# Nanobody replacements against a Hyphomicrobiales site-specific integrase

Target, a site-specific integrase from Hyphomicrobiales: MAPERFIIAVPSEEDDPDAPLLASFSDYLHRVRGLEPNTREGVLLGGRRFLDWFRHDHPDQDLEALTAEQVLAAVEHRLSLSATSGSRTAATSHIRTFLRFLYWAGRHHQDLARIVPRTP

Starting nanobody (both chains are numbered sequentially): QVQLQESGGGLVQAGGSLRLSCAASGIIFSLSAVAWYRQTPGKQRERIAIIELDGSLIYVDSVKGRFTISRDDAKNTMYLQMNSLIPEDTAVYYCNLRLLDGDEVSPFWGRGTQVTVSS

Modelled complex:
Amino acid sequence: MAPERFIIAVPSEEDDPDAPLLASFSDYLHRVRGLEPNTREGVLLGGRRFLDWFRHDHPDQDLEALTAEQVLAAVEHRLSLSATSGSRTAATSHIRTFLRFLYWAGRHHQDLARIVPRTP
Amino acid sequence: QVQLQESGGGLVQAGGSLRLSCAASGIIFSLSAVAWYRQTPGKQRERIAIIELDGSLIYVDSVKGRFTISRDDAKNTMYLQMNSLIPEDTAVYYCNLRLLDGDEVSPFWGRGTQVTVSS
């Protein structure tokens, strides 16, 4: 620990290592996808939830090494928490949007969004 | 049609410098994710530098401090400045763009430019 001259409550960037990636995702949703603010907020939360799952389930793995099997596991997990048809559709749509962003941004070598099932 | 053309490769002595260029046509360059890759024979293509939409720069460790990626949106061109070159940098260098069209992301690659670093 660096000599503590300021605080126990360190800067929020240290508490959220994914903040830069999520900021990039937010910018993509705005500038490239052209989404409205309320829609961006929901989609961004979906990306946060995917990242939280990934970091918890695979804490030592780089996001670029994300596999199709791990994506399908994430989808299954998210759907198990979604009670309605609408929330299931939103969940899979948000996961697809985040995965497509990773490919678009060069953060992953494959467009893994293509393997996410579309729910009726 | 989107087209990418790399230039600026060649033979250079170790310790030397090269500047690679990638000219793009048929695309709005400022709305595309851009990257440089390199490939040595028998190995997979390696992503070495990314310039993100917000201007953030990401490099692999082997080139940090030696290579600089940049873009000039007015000229629809991106660059890779390579300094302090070493023989391990010998490779074909490719520029890459990724364009979102509707719900599809399409990657576009240049033909590549050879960089050879002699000892």

All structures here are models, and the effects on binding are estimates drawn from them, with no experimental test.

## CDR3 and CDR1 around the target's Trp104

Following Val105Leu in CDR3, predicted affinity for the target decreases relative to the starting nanobody, the initial working design. Val105 rests against the target's Arg100, Tyr103 and Trp104, whereas the leucine mutant cannot be placed reliably on the target. Both side chains are hydrophobic, so the longer reach of leucine may be the difficulty. Valine stays.

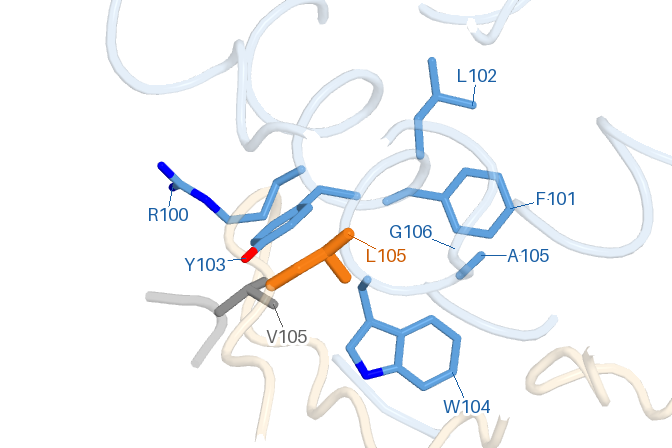
Val105Leu overlaid on the earlier pose near target Arg100, Tyr103 and Trp104, with the old side chain gray, the new one orange and target residues blue. In every panel, a dashed line is a polar contact in that particular model; the description keeps to bonds found in a majority of the models.

When introduced into this binder, Ala33Val in CDR1 is predicted to impair binding. The alanine methyl group lies against the target's Trp104 and Ala105, and with valine the model finds no dependable arrangement. There is probably too little room for a branched side chain, and alanine is retained.

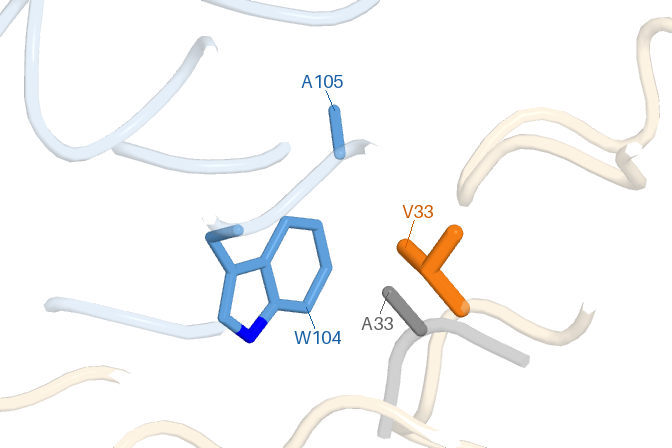
Ala33Val beside target Trp104 and Ala105.

## CDR2 and CDR1 along the target's Ser24 to Arg31 stretch

In this binder, Glu52Asp in CDR2 boosts predicted binding. Aspartate makes the same interactions as glutamate, a hydrogen bond to the target's Ser24 and a salt bridge with its Arg107. Being one methylene shorter, it may hold the carboxylate in place with less flexibility to give up. This mutant becomes the working design.

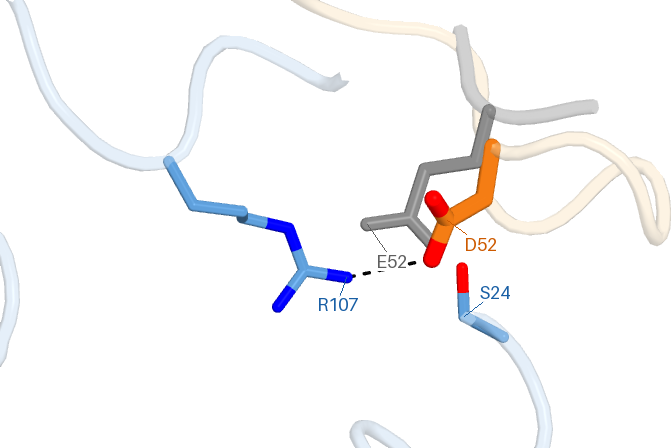
Glu52Asp with target Ser24 and Arg107.

As for Ser32Val in CDR1, the binder is expected to end up binding better. Serine and valine both only graze the target's Trp104. Elsewhere, the binder's Leu53 loses contact with the target's Val32, and the binder's Glu104 no longer sits near the like-charged target Asp111. Relief of that repulsion could contribute, as could a steadier CDR1 loop, but direct contacts do not explain the gain. The replacement is carried forward.

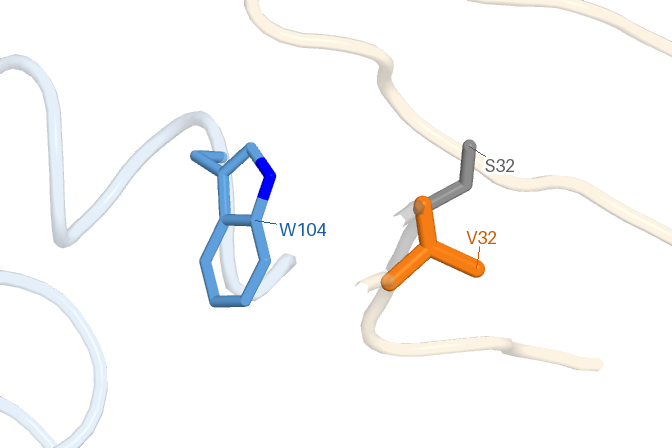
Ser32Val next to target Trp104.

With Leu31Arg in CDR1, the modeled interaction is essentially unaffected. Leucine leans on the target's Arg31; the new arginine gives this up and hydrogen-bonds through its backbone to the target's Trp104. The binder's Leu53 also gains contact with target Tyr28, and its Asp103 forms a salt bridge with target Arg33. These shifts appear to balance out, and the working design keeps leucine.

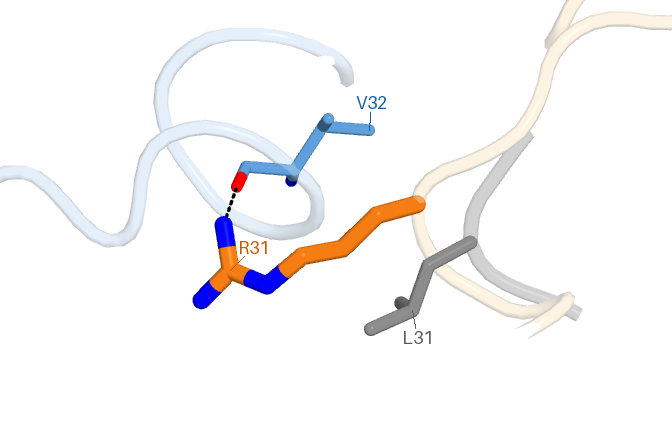
Leu31Arg near target Val32, with the old binder overlaid on the new pose.

If you make Leu31Asp instead, predicted binding goes down. Aspartate trades the nonpolar contact with the target's Arg31 for a salt bridge, and the backbone of the binder's Leu53 hydrogen-bonds to that same arginine. The contacts alone do not account for the loss, although an exposed salt bridge often fails to repay the cost of stripping water from its charges. Leucine stays.

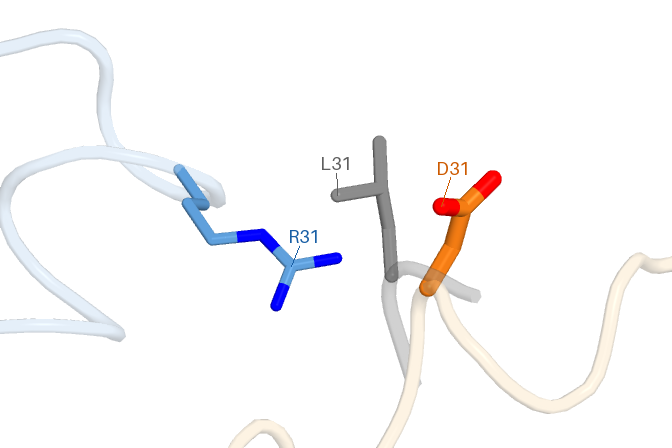
Leu31Asp with target Arg31.

Following Leu31Ile, Asp52Asn and Asp54Gly together, computed affinity falls below that of the working design. Ile31 only brushes the target's Arg31, Val32 and Trp104. In CDR2, Asn52 loses the bonds to target Ser24 and Arg107, and Gly54 loses another hydrogen bond to Ser24. The binder's Leu53 gains a backbone hydrogen bond to target Arg31, and its Leu100 meets target Arg100. The weakened polar network is a plausible cause, but the three replacements cannot be judged separately. None is kept.

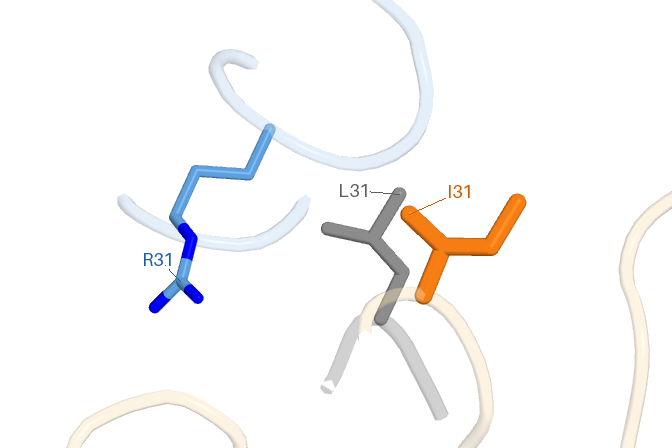
Leu31Ile, one of this mutant's replacements, beside target Arg31.

## The outer parts of CDR2 and CDR1

When introduced into this binder, Tyr59Arg in CDR2 has no appreciable effect on predicted binding. Neither tyrosine nor arginine keeps a lasting contact with the target, so the added charge presumably has nothing to engage. The working design is unchanged.

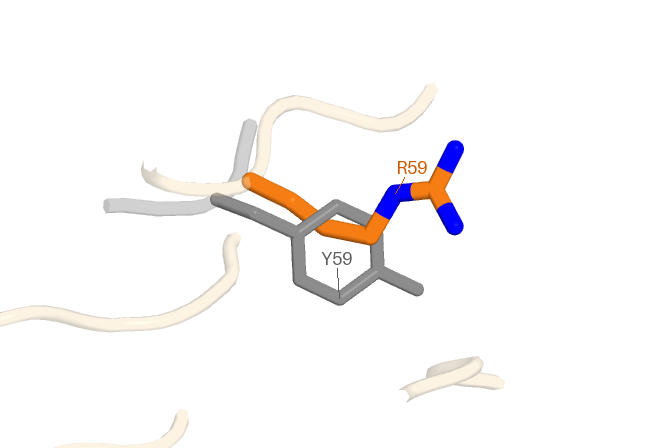
Tyr59Arg, with no target residue close enough to draw.

In this binder, Ile28Phe in CDR1 leaves expected binding about where it was. The aromatic ring, like the isoleucine before it, finds no consistent partner on the target. Extra hydrophobic surface seems to bring nothing this far out, and isoleucine remains.

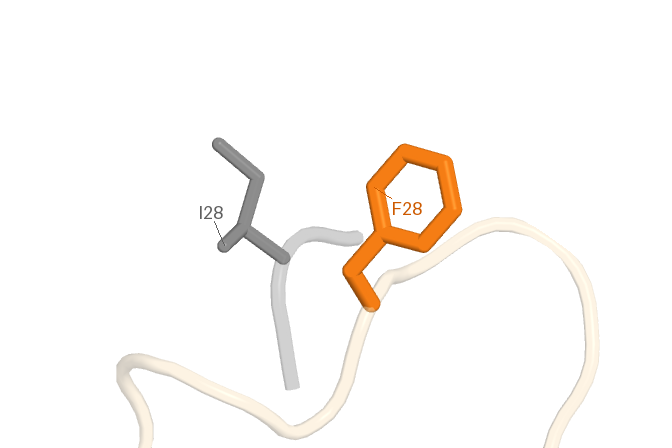
Ile28Phe, with no target residue within drawing range.

## CDR3 and its neighbors at the target's Arg100 to Ala105 helix

As for Arg98Tyr in CDR3, the binder is predicted to end up binding far worse. Arg98 lies against the target's Tyr103 and Trp104, donates a hydrogen bond to the backbone of Tyr103, and uses its own backbone to bond with Trp104. The tyrosine mutant yields no credible complex. A rigid ring probably cannot copy the way arginine lays a flexible chain along aromatic residues and still reaches a backbone carbonyl. Arginine stays.

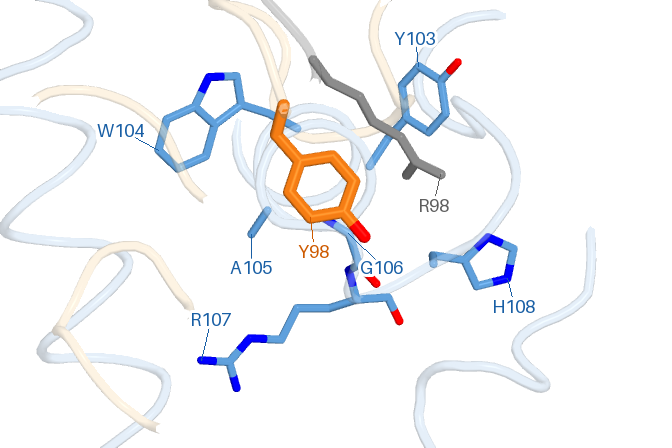
Arg98Tyr overlaid on the earlier pose near target Tyr103, Trp104 and Ala105.

With Val32Ser, Ala33Leu and Arg98Leu combined, interaction with the target is predicted to be strongly disfavored. All three positions lie by the target's Trp104, and the mutant has no well-defined binding mode. It undoes an earlier gain, enlarges a position where valine already fares poorly, and removes arginine's hydrogen-bonding group. Any of these could contribute, and the set is dropped.

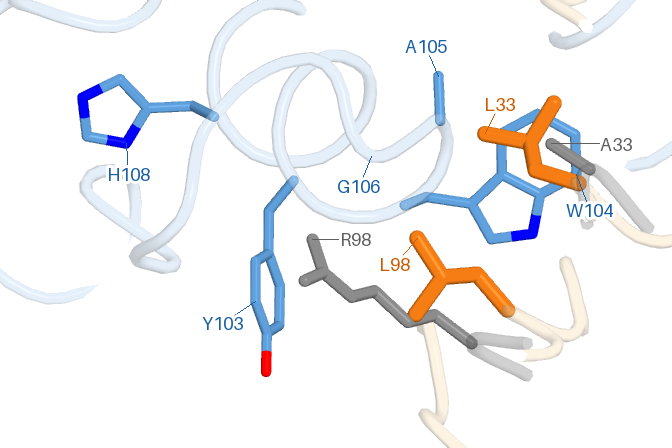
Arg98Leu and Ala33Leu overlaid on the earlier pose around target Tyr103, Trp104 and Ala105.

If you make Asp103Ser in CDR3, predicted binding goes down sharply. The only steady contact of Asp103 is a hydrogen bond from its backbone to the target's Arg100. Serine could in principle keep that, yet the mutant cannot be docked with any certainty. The aspartate may shape the loop, or its charge may suit the nearby target Arg33 and Arg100. It is retained.

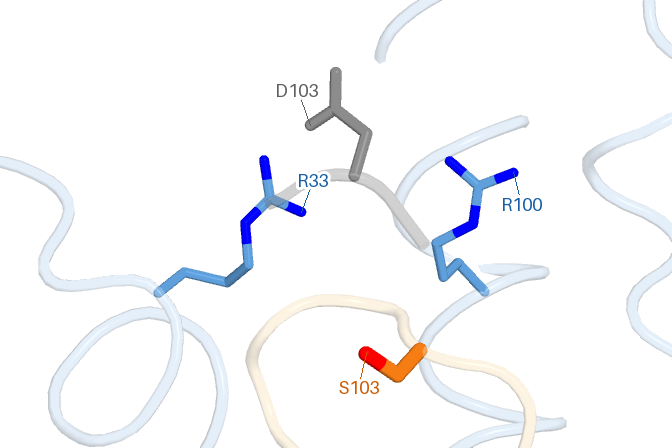
Asp103Ser overlaid on the earlier pose near target Arg33 and Arg100.

## The CDR loops between the target's Ser24, Tyr103 and Arg107

Following Leu31Pro, Ile50Val and Asp52Asn together, modeled affinity decreases greatly. In the working design these positions touch the target's Arg31, its Gly106, and its Ser24 and Arg107, respectively; the mutant settles into no trustworthy pose. Proline constrains the CDR1 backbone, valine shortens a hydrophobic contact in CDR2, and asparagine cannot form a salt bridge. Both mutants containing Asn52 lose ground, though neither isolates it. The set is discarded.

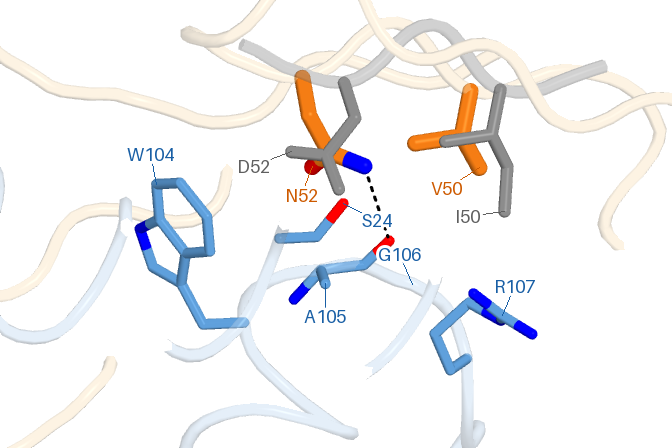
Asp52Asn and Ile50Val near target Ser24, Gly106 and Arg107.

When introduced into this binder, Ser56Leu in CDR2 is expected to impair binding. Serine makes only glancing contact with the target's Ser24 and Arg107. Leucine reaches the target's Pro20, and the binder's Asp54 comes up against target Asp27. The added hydrophobic contact does not pay off, perhaps because the larger residue disturbs the turn and brings two acids together. Serine stays.

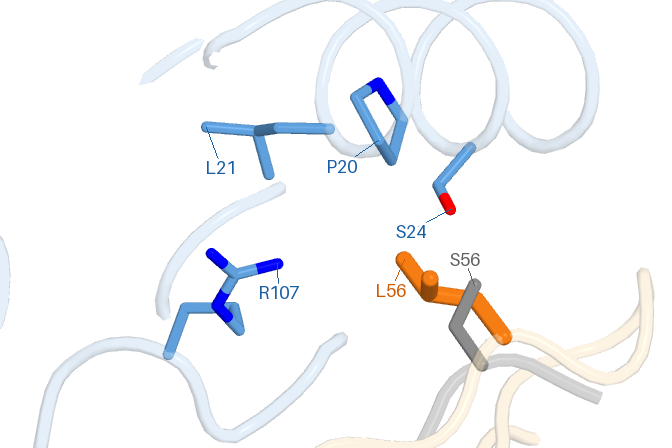
Ser56Leu among target Pro20, Leu21, Ser24 and Arg107.

In this binder, Arg98Val greatly reduces predicted binding. Valine is too short to follow arginine along the target's Tyr103 and Trp104 and has no side-chain hydrogen-bond donor, and no convincing complex emerges. Together with the tyrosine result, this suggests that hydrophobic contact alone is not enough here. Arg98 is kept.

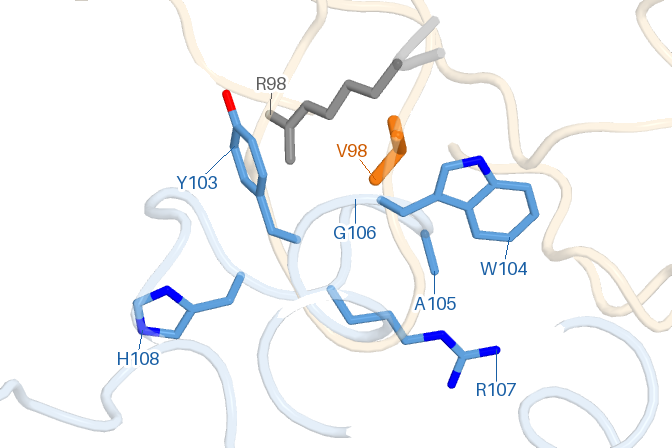
Arg98Val overlaid on the earlier pose near target Tyr103, Trp104 and Ala105.

As for Ser56Asp, the binder is expected to end up binding much worse. An acid near the target's Arg107 might seem attractive, but serine's light contacts give way to a complex that cannot be modeled reliably. The binder already has Asp52 and Asp54 in this loop, so more negative charge may be hard to accommodate. With leucine also unfavorable, position 56 seems to prefer a small, neutral residue, and serine remains.

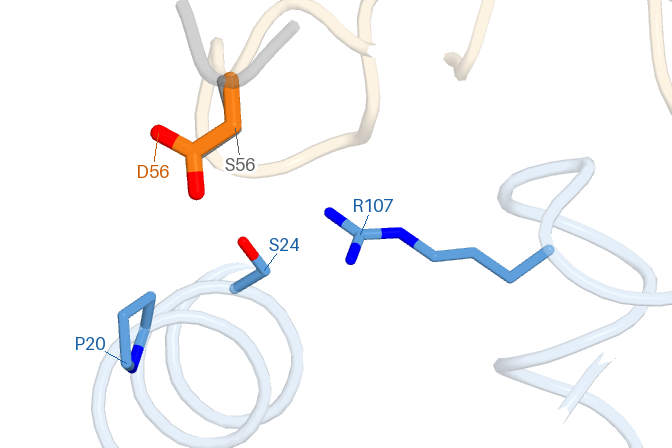
Ser56Asp overlaid on the earlier pose near target Pro20, Ser24 and Arg107.

With Leu99Lys, Glu104Val and Pro107Ile together in CDR3, the computed interaction is favored. Lys99 skims the target's Trp104 as leucine did, and position 104 of the binder has no persistent contact either before or after. Ile107 sits against the target's Tyr103, which proline hardly reached. The binder's Leu100 gains contact with target Arg100, while its Arg98 stops lying against Tyr103. Hydrophobic cover for that tyrosine is a reasonable explanation, but no mutant separates the three replacements. All enter the working design.

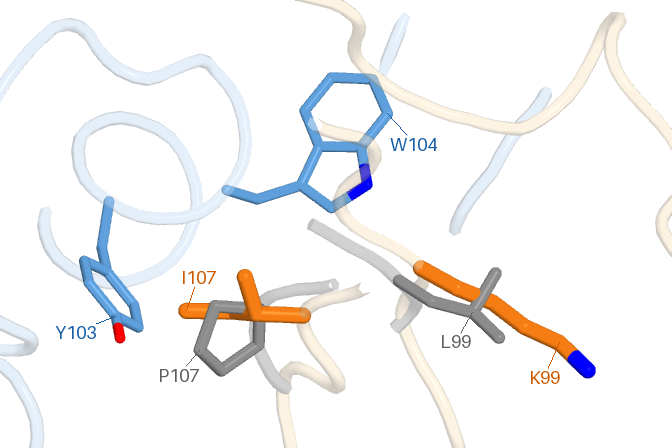
Pro107Ile and Leu99Lys beside target Tyr103 and Trp104.

If you make Asp54Asn in CDR2, predicted binding goes up. Aspartate touches and hydrogen-bonds to the target's Ser24, whereas asparagine has only faint contacts with the target's Ala23, Ser24, Asp27 and Arg31. Since a hydrogen bond is lost, the benefit may come from removing a negative charge near Asp27. The earlier Asp54Gly removes it too, but its companion replacements obscure any effect. Asn54 is carried forward.

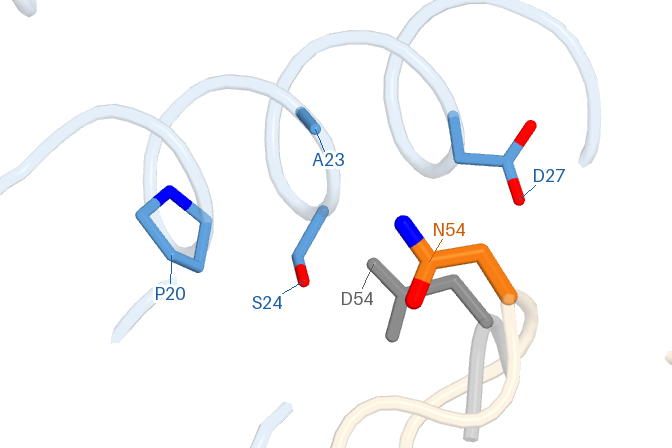
Asp54Asn near target Pro20, Ala23, Ser24 and Asp27.

Following Asp52Tyr, Ile58Arg and Arg98Gln together, predicted affinity drops steeply, and the model cannot settle on a bound position. Tyrosine removes the carboxylate that links the target's Ser24 and Arg107. Arginine at CDR2 position 58 puts a positive charge where isoleucine rests on that same Arg107. Glutamine is shorter than Arg98, which in the working design bonds to the backbone of target Tyr103, Trp104 and Ala105. Each is a plausible liability, their shares are unknown, and none is adopted.

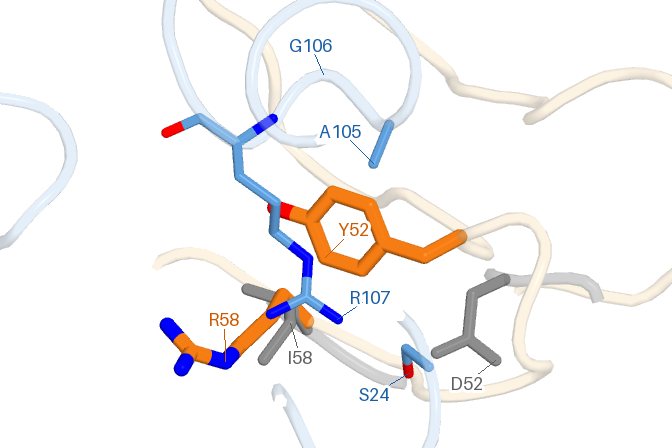
Asp52Tyr and Ile58Arg overlaid on the earlier pose near target Ser24 and Arg107.

## The whole interface

The best design carries Ser32Val, Glu52Asp, Asp54Asn, Leu99Lys, Glu104Val and Pro107Ile. It is predicted to bind far better than the starting nanobody, with moderate confidence in the modeled interface.

Its sequence: QVQLQESGGGLVQAGGSLRLSCAASGIIFSLVAVAWYRQTPGKQRERIAIIDLNGSLIYVDSVKGRFTISRDDAKNTMYLQMNSLIPEDTAVYYCNLRKLDGDVVSIFWGRGTQVTVSS

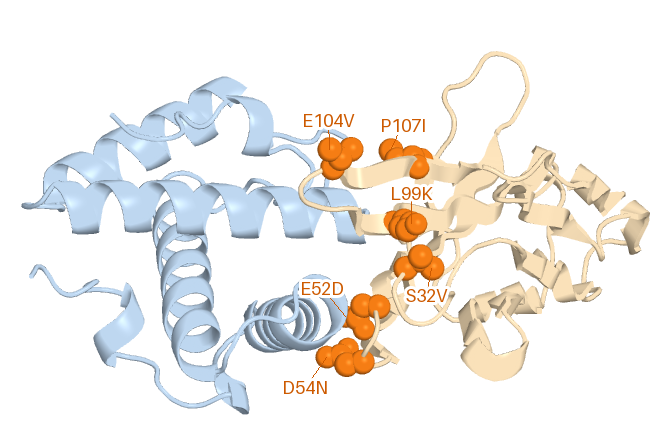
The final complex, with the target pale blue, the binder pale orange and side chains that differ from the start as orange spheres.

Around the target's Tyr103 and Trp104, the predictions favor a binder with arginine at 98 to bond to the target backbone, alanine at 33 and valine at 105. Isoleucine at 107 adds contact with Tyr103, though it is only tested in combination. The binder's Asp103 is favored over serine beside the target's Arg100, and valine over serine at binder position 32.

At the target's Ser24 and Arg107, the models favor a short acid at binder position 52, with neutral asparagine at 54 and small serine at 56. Further support comes from binder residues never varied alone: framework Arg47 pairs with target Glu64, Ile50 and Ile58 cover target Gly106 and Arg107, Leu53 meets target Arg31 and Trp104, and Leu100 lies across target Tyr28, Val32, Arg33 and Arg100.

The predictions argue against enlarging binder positions 33, 56 or 105, replacing Arg98 or Asp103, and placing an acid at 31 or 56 merely because a target arginine is near. The replacements tried at 28 and 59, away from the target, bring no predicted benefit.